# Shaping a nanobody interface against a RelE/StbE toxin

The target is a bacterial type II toxin-antitoxin system mRNA interferase toxin of the RelE/StbE family.

Target sequence: MKKKYIFSLTKNAEKQLADLEKDIRKRILKKLHFFQRQEDPLSSAKPLSHINAYRFRVGDYRIIVAKKDSNQLVILIVLKIGHRRDVYENFN

Starting nanobody, numbered sequentially along the chain: EVQLVESGGGLVQPGRSLTLSCAASGFPILLLKMGWYRQAPGKQRELVAAIFNTSTKYADSVKGRFTISRDNAKNSIYLQMNSLRPEDTALYYCAASYFGPTPDYWGQGTQVTVSS

Predicted structure:
């Protein structure tokens, strides 16, 4: 059986999303829905081994997630959403 | 393009219960902030309850009496209203947000009237 994937936003990620322009927020959320529906959503993500995370890409924006795995469900915890030049701040 | 359709309103006696439903189309509600608002005659529209993912929020006036819930398969949210009071009388609206400060979409509303 293939595992189900869902995205879950931290409060930090929700705030970052809310600070974006409306059209950008909508585009990011539509793309998260698209990734969630794939058979293996992480195949579309770049592993960030240094911080045990994965990066999804939506245009100029990056979405940093941590994976929480269980028997039948994988939760992709969105830690940070931001422009590609800014998104890695505060992970060090 | 999100469309929201409320149902379940009506006339009920104080102390009774009522369940409101809101069916959404055009976007999956799992990825939206969803909520119920109400507006009594002559008053401003106020938040009643909100849900995103597993998090819920309630107005103080309804806490403990109302429960918001979500069914992702039906792309719907619900409001279970228990121990209804005359002051709960209002037009109830379903709303959806892309996480901005105000809802982006509203339903037409469904009337709830609580009177003896």
């Amino acid at each position: 059986m293939k595992k189900k994937y869902i995205f879950s936003l931290t409060k930090n990620a929700e705030k970052q999303l809310a600070d974006l322009e409306k059209d950008i927020r909508k585009r990011i959320l539509k793309k998260l829905h698209f990734f969630q529906r794939q058979e293996d959503p992480l195949s579309s993500a770049k592993p960030l081994s240094h911080i045990n995370a994965y990066r999804f890409r939506v245009g100029d924006y990056r979405i940093i997630v941590a994976k929480k795995d269980s028997n039948q469900l994988v939760i992709l915890i969105v830690l940070k959403i931001g422009h590609r030049r800014d998104v890695y701040e505060n992970f060090n | 393009e999100v469309q929201l359709v409320e149902s379940g309103g009506g006339l009920v006696q104080p102390g009774r219960s009522l369940t409101l439903s809101c069916a959404a189309s055009g976007f999956p509600i799992l990825l939206l902030k969803m909520g119920w608002y109400r507006q009594a005659p002559g008053k401003q529209r106020e938040l009643v309850a909100a849900i995103f993912n597993t998090s819920t929020k309630y107005a103080d006036s309804v806490k403990g009496r109302f429960t918001i819930s979500r069914d992702n398969a039906k792309n719907s949210i619900y409001l279970q209203m228990n121990s209804l009071r005359p002051e709960d009388t209002a037009l109830y609206y379903c709303a959806a947000s892309y996480f901005g400060p105000t809802p982006d979409y509203w339903g037409q509303g469904t009337q709830v009237t609580v009177s003896s």

Nothing here was measured: all structures and effects on binding are a model's predictions.

## CDR3 and CDR2 against the target's helices and strand

The first mutant carries Y98D in the nanobody's CDR3, and predicted binding is reduced. Y98 lies against the target's helical residues K26 and L29 and makes a backbone hydrogen bond to R25. Aspartate might seem to suit this basic patch, but the mutant cannot be placed reliably, suggesting that the ring's broad surface matters more than charge.

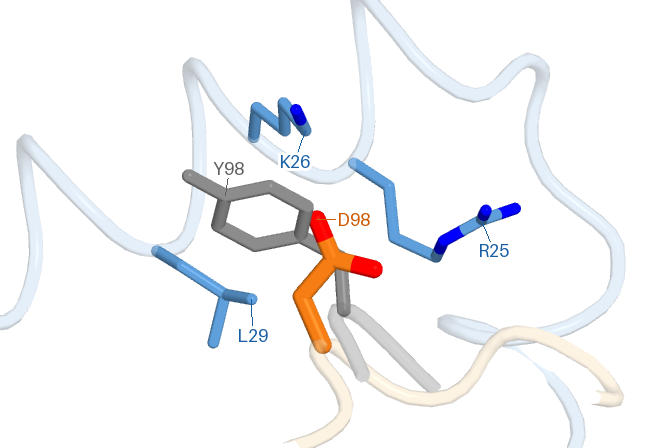
Y98D beside target R25, K26 and L29, with the old side chain gray, the new one orange and target residues blue. These views use one predicted model apiece and draw its polar contacts as dashes; the discussion ignores those that don't recur across predictions.

N53L, in CDR2, is predicted to impair binding. N53 hydrogen-bonds to target S8, which a leucine side chain cannot do. That loss is a plausible cause, although the mutant gives no dependable pose to inspect.

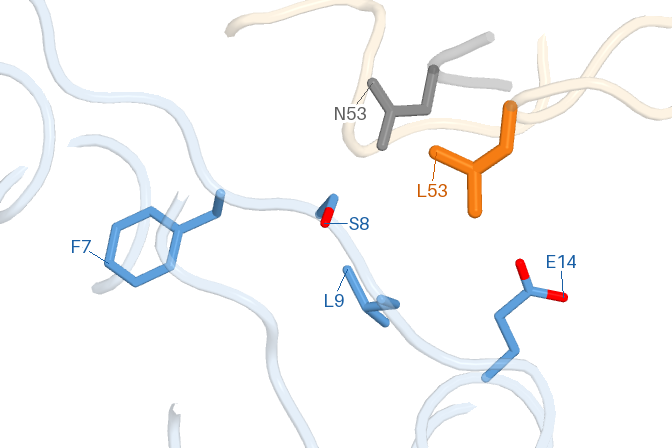
N53L with target F7, S8, L9 and E14.

With N53T, predicted binding is unchanged. Threonine gives up the bond to target S8 and only grazes L9 and E14. That bond thus seems dispensable, and leucine's problem may instead be its greasy bulk. The starting sequence remains the working design.

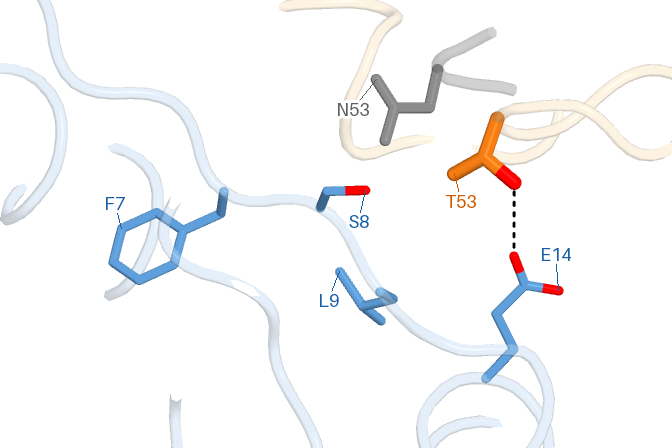
N53T with target F7, S8, L9 and E14.

Next door, F52Y also leaves predicted binding unchanged and is not kept. Phenylalanine rests on target L9 and E14, while tyrosine retains only E14, so the ring's contact with L9 appears to count for little.

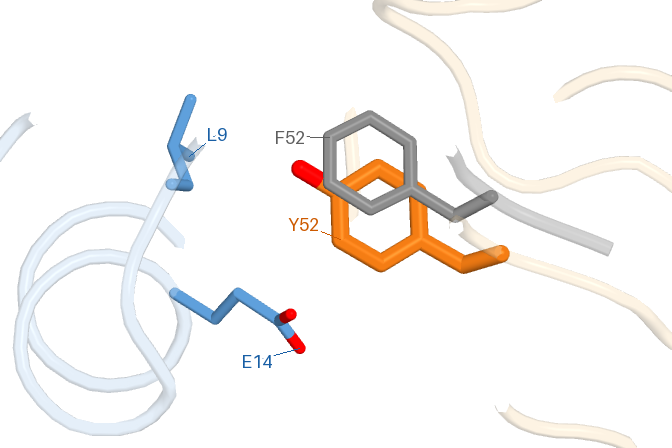
F52Y near target L9 and E14.

The CDR3 replacements D104L and Y105I together make predicted binding weaker. D104 forms a salt bridge with target K22, whereas Y105 only brushes K26. Leucine cannot supply that charge pairing, but the mutant's placement is uncertain and neither replacement can be blamed alone.

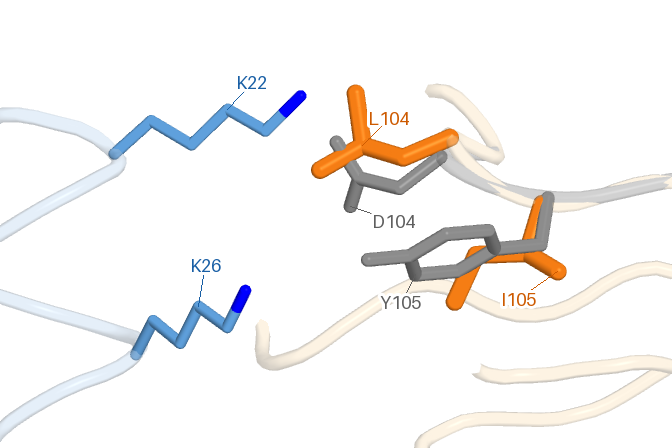
D104L and Y105I laid onto the working design's pose, with target K22 and K26.

## CDR1 and the target's strand and helices

L30N, in CDR1, is predicted to improve binding greatly. Leucine scarcely reaches target Q36, whereas asparagine hydrogen-bonds to both Q36 and the backbone of F7. An amide can donate and accept hydrogen bonds, which probably lets it bridge helix and strand. Binder N53 also gains a bond to the backbone of target L9. This mutant becomes the working design.

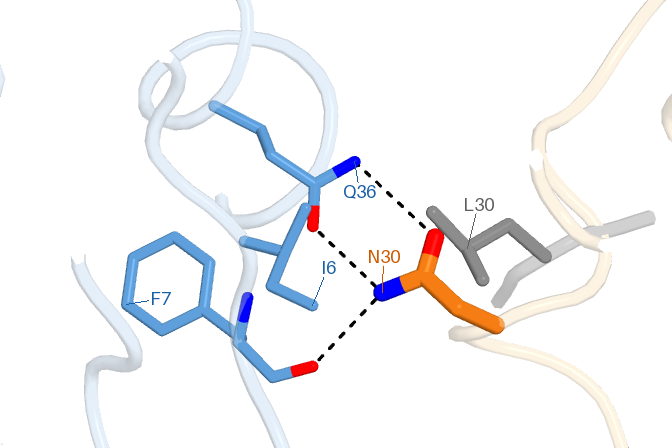
L30N among target I6, F7 and Q36.

When K33S in CDR1 is combined with F99L in CDR3, the modelled interface deteriorates. Binder position 33 loses its marginal contact with target E14. F99 spans target E14, L17, A18 and L29, while leucine keeps L17 and A18 and adds a backbone hydrogen bond to R25. The smaller side chain may cover this patch less well, though the two effects cannot be separated.

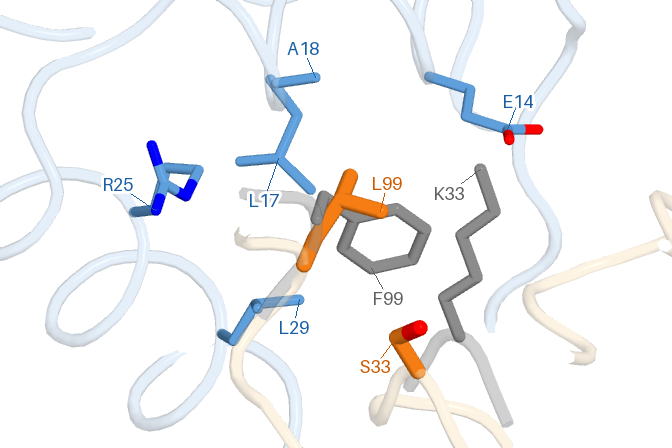
K33S and F99L with target E14, L17, A18, R25 and L29.

Predicted binding is weaker with P28L in CDR1. Both residues lean on target H33, and leucine even adds a backbone hydrogen bond to it, so the contacts do not explain the result. Proline's rigidity may help hold the loop in shape.

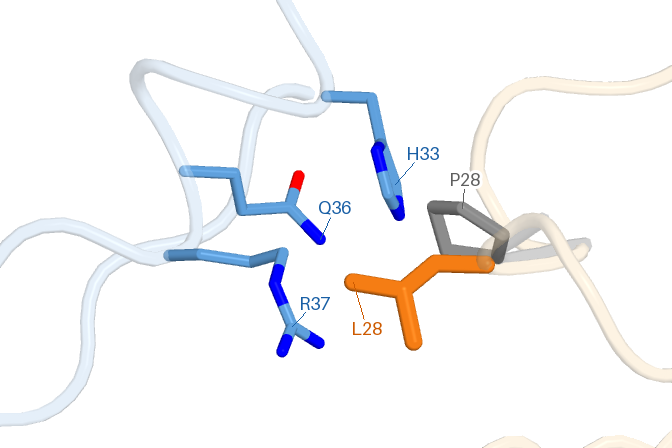
P28L beside target H33, Q36 and R37.

K33H sharply reduces predicted binding. Lysine only skims target E14, and histidine only skims L29, yet the whole nanobody shifts. Binder F27 comes away from target L29 and K30, and new hydrogen bonds from binder N53 and S55 to target E14 apparently fail to compensate. A residue with little direct contact may still help set the pose.

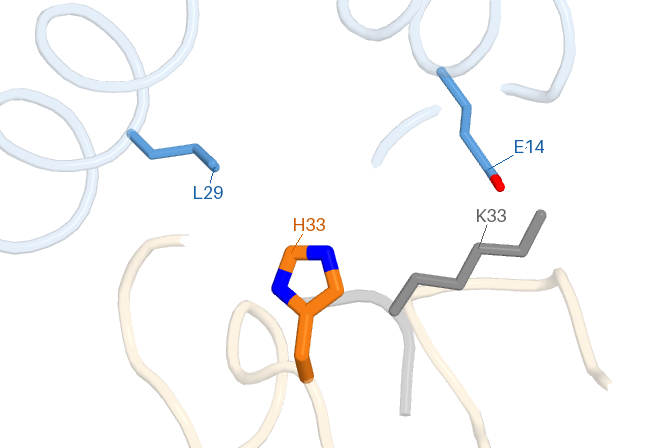
K33H with target E14 and L29.

## CDR3 and the basic helix

G100I, in CDR3, is predicted to impair binding severely. Glycine lightly touches target R25, while isoleucine finds no lasting partner, and neighbouring binder F99 trades target E14 for R25. The loop may need a backbone shape that a branched side chain resists.

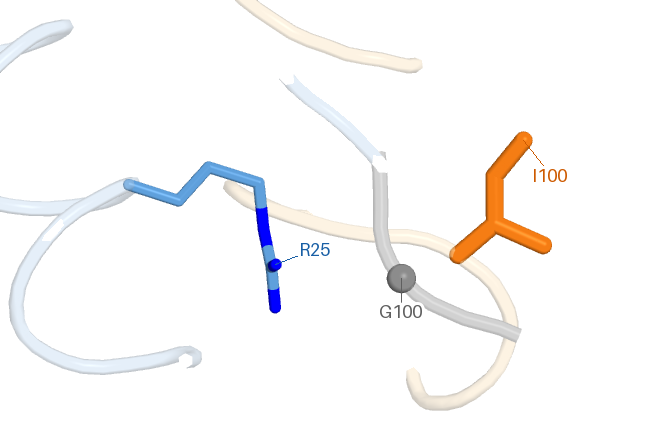
G100I near target R25.

Further along CDR3, Y105E leaves predicted binding unchanged and is set aside. Tyrosine's faint contact with target K26 disappears, and glutamate forms no steady salt bridge in its place. This tolerance hints that D104L was the costlier half of the earlier pair.

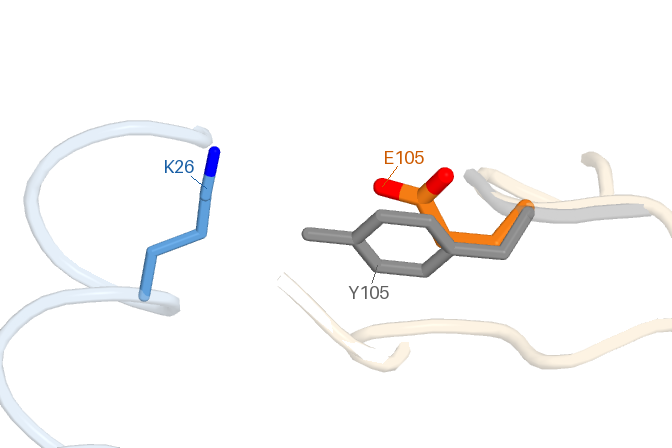
Y105E near target K26.

With D104E, predicted binding is reduced. Aspartate's salt bridge to target K22 gives way to one between glutamate and R25, although glutamate still lies against K22. The charge is the same, so the extra length probably fits this site less well.

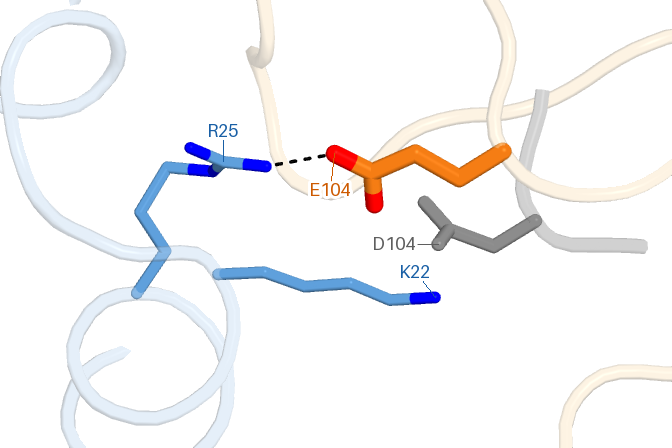
D104E with target K22 and R25.

## The loops around the strand and adjoining helices

Back in CDR2, N53S makes predicted binding stronger. Serine preserves asparagine's hydrogen bonds to target S8 and the L9 backbone, and adds packing against L9 and a backbone hydrogen bond to E14. Binder F99 takes over from F52 in touching target L9. Given the leucine and threonine results, a small, unbranched polar residue seems to sit best here. S53 joins N30 in the working design.

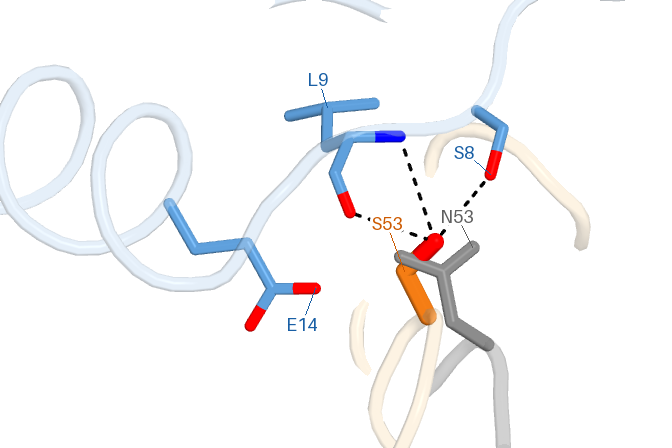
N53S beside target S8, L9 and E14.

With N30E in CDR1, the modelled interface deteriorates markedly. Glutamate keeps the hydrogen bond to target Q36 but loses the one to the F7 backbone, along with the contact with I6, and the pose moves. Like leucine, it has no side-chain donor, which supports the idea that a short amide suits this gap.

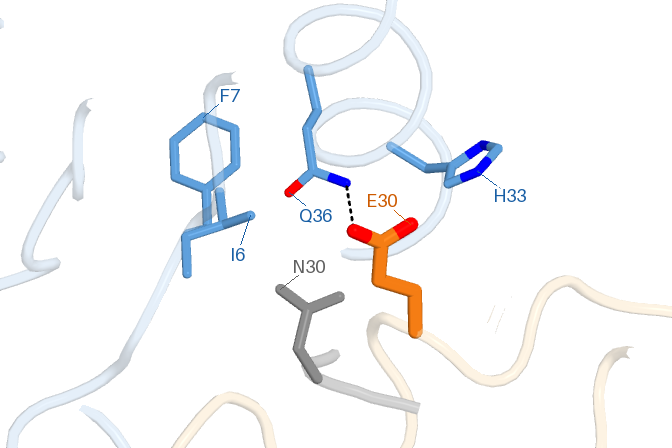
N30E among target I6, F7, H33 and Q36.

The CDR1 pair F27L and L31N makes predicted binding much weaker. In the working design, F27 covers target L29, K30 and H33, while L31 nestles against L32 and H33. The mutant has no trustworthy pose. Shrinking one side chain and making the other polar probably erodes this hydrophobic face, but their separate shares are unknown.

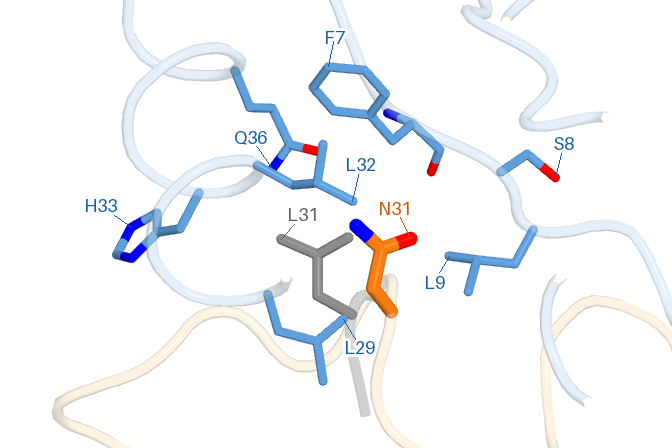
L31N laid onto the working design's pose, with target residues including L29, L32 and H33.

F52T in CDR2 and F99Y in CDR3 are together predicted to improve binding. Threonine keeps the ring's contact with target E14 and adds a hydrogen bond to it. Y99 retains target L9, E14 and L17 but lets go of L29. Binder T54 now meets target T10 and K11 and hydrogen-bonds to E14, while binder S53 loses its backbone bond to E14. Hydroxyl groups plausibly suit this carboxylate, though neither replacement can be credited alone. Both enter the working design.

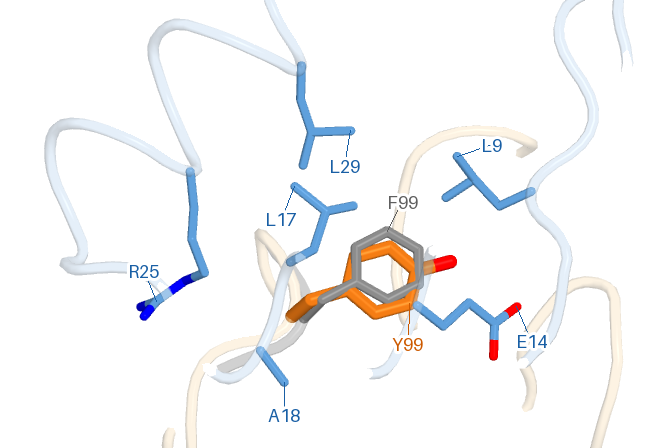
F99Y with target L9, E14, L17, A18, R25 and L29.

G100W, in CDR3, reduces predicted binding. Tryptophan lies against target R25, which glycine hardly reaches, so lost contact is no explanation. As with isoleucine, the cost may lie in the loop's conformation.

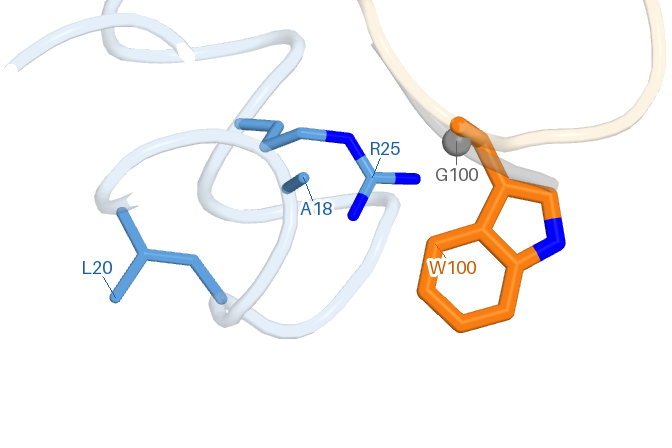
G100W near target A18, L20 and R25.

## The whole interface

The best design of the series carries L30N, F52T, N53S and F99Y. Its predicted binding is far stronger than that of the starting nanobody, and its interface is modelled with confidence.

Final sequence: EVQLVESGGGLVQPGRSLTLSCAASGFPINLLKMGWYRQAPGKQRELVAAITSTSTKYADSVKGRFTISRDNAKNSIYLQMNSLRPEDTALYYCAASYYGPTPDYWGQGTQVTVSS

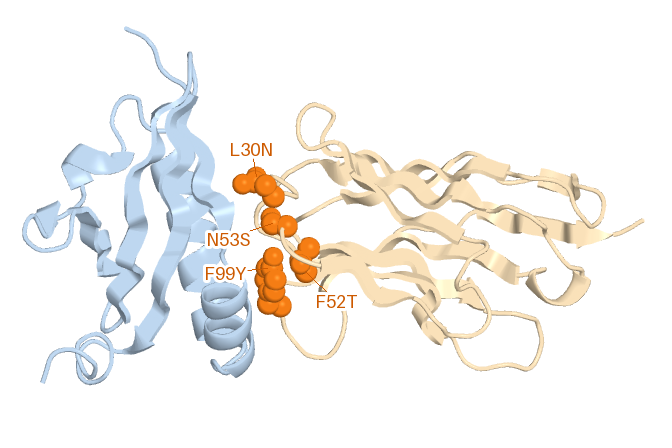
The final complex, with the target pale blue, the binder pale orange and side chains that differ from the start as orange spheres.

The predictions favor hydrophobic cover for the target helix from K26 to H33, supplied by binder F27, P28, L31 and Y98. They also favor an aromatic residue at binder position 99, over target L9, E14 and L17, and aspartate at 104 to pair with target K22.

Around the target's strand and E14, they favor compact polar side chains. The clearest case is asparagine at binder position 30, linking target Q36 and the F7 backbone. Serine suits position 53, and binder T52 and T54 bond to target E14, although T52 is tested only alongside Y99.

The modelled results argue against acidic residues at binder positions 30 and 98, leucine at 28, 30 or 53, histidine in place of K33, a longer acid at 104 and bulk in place of G100.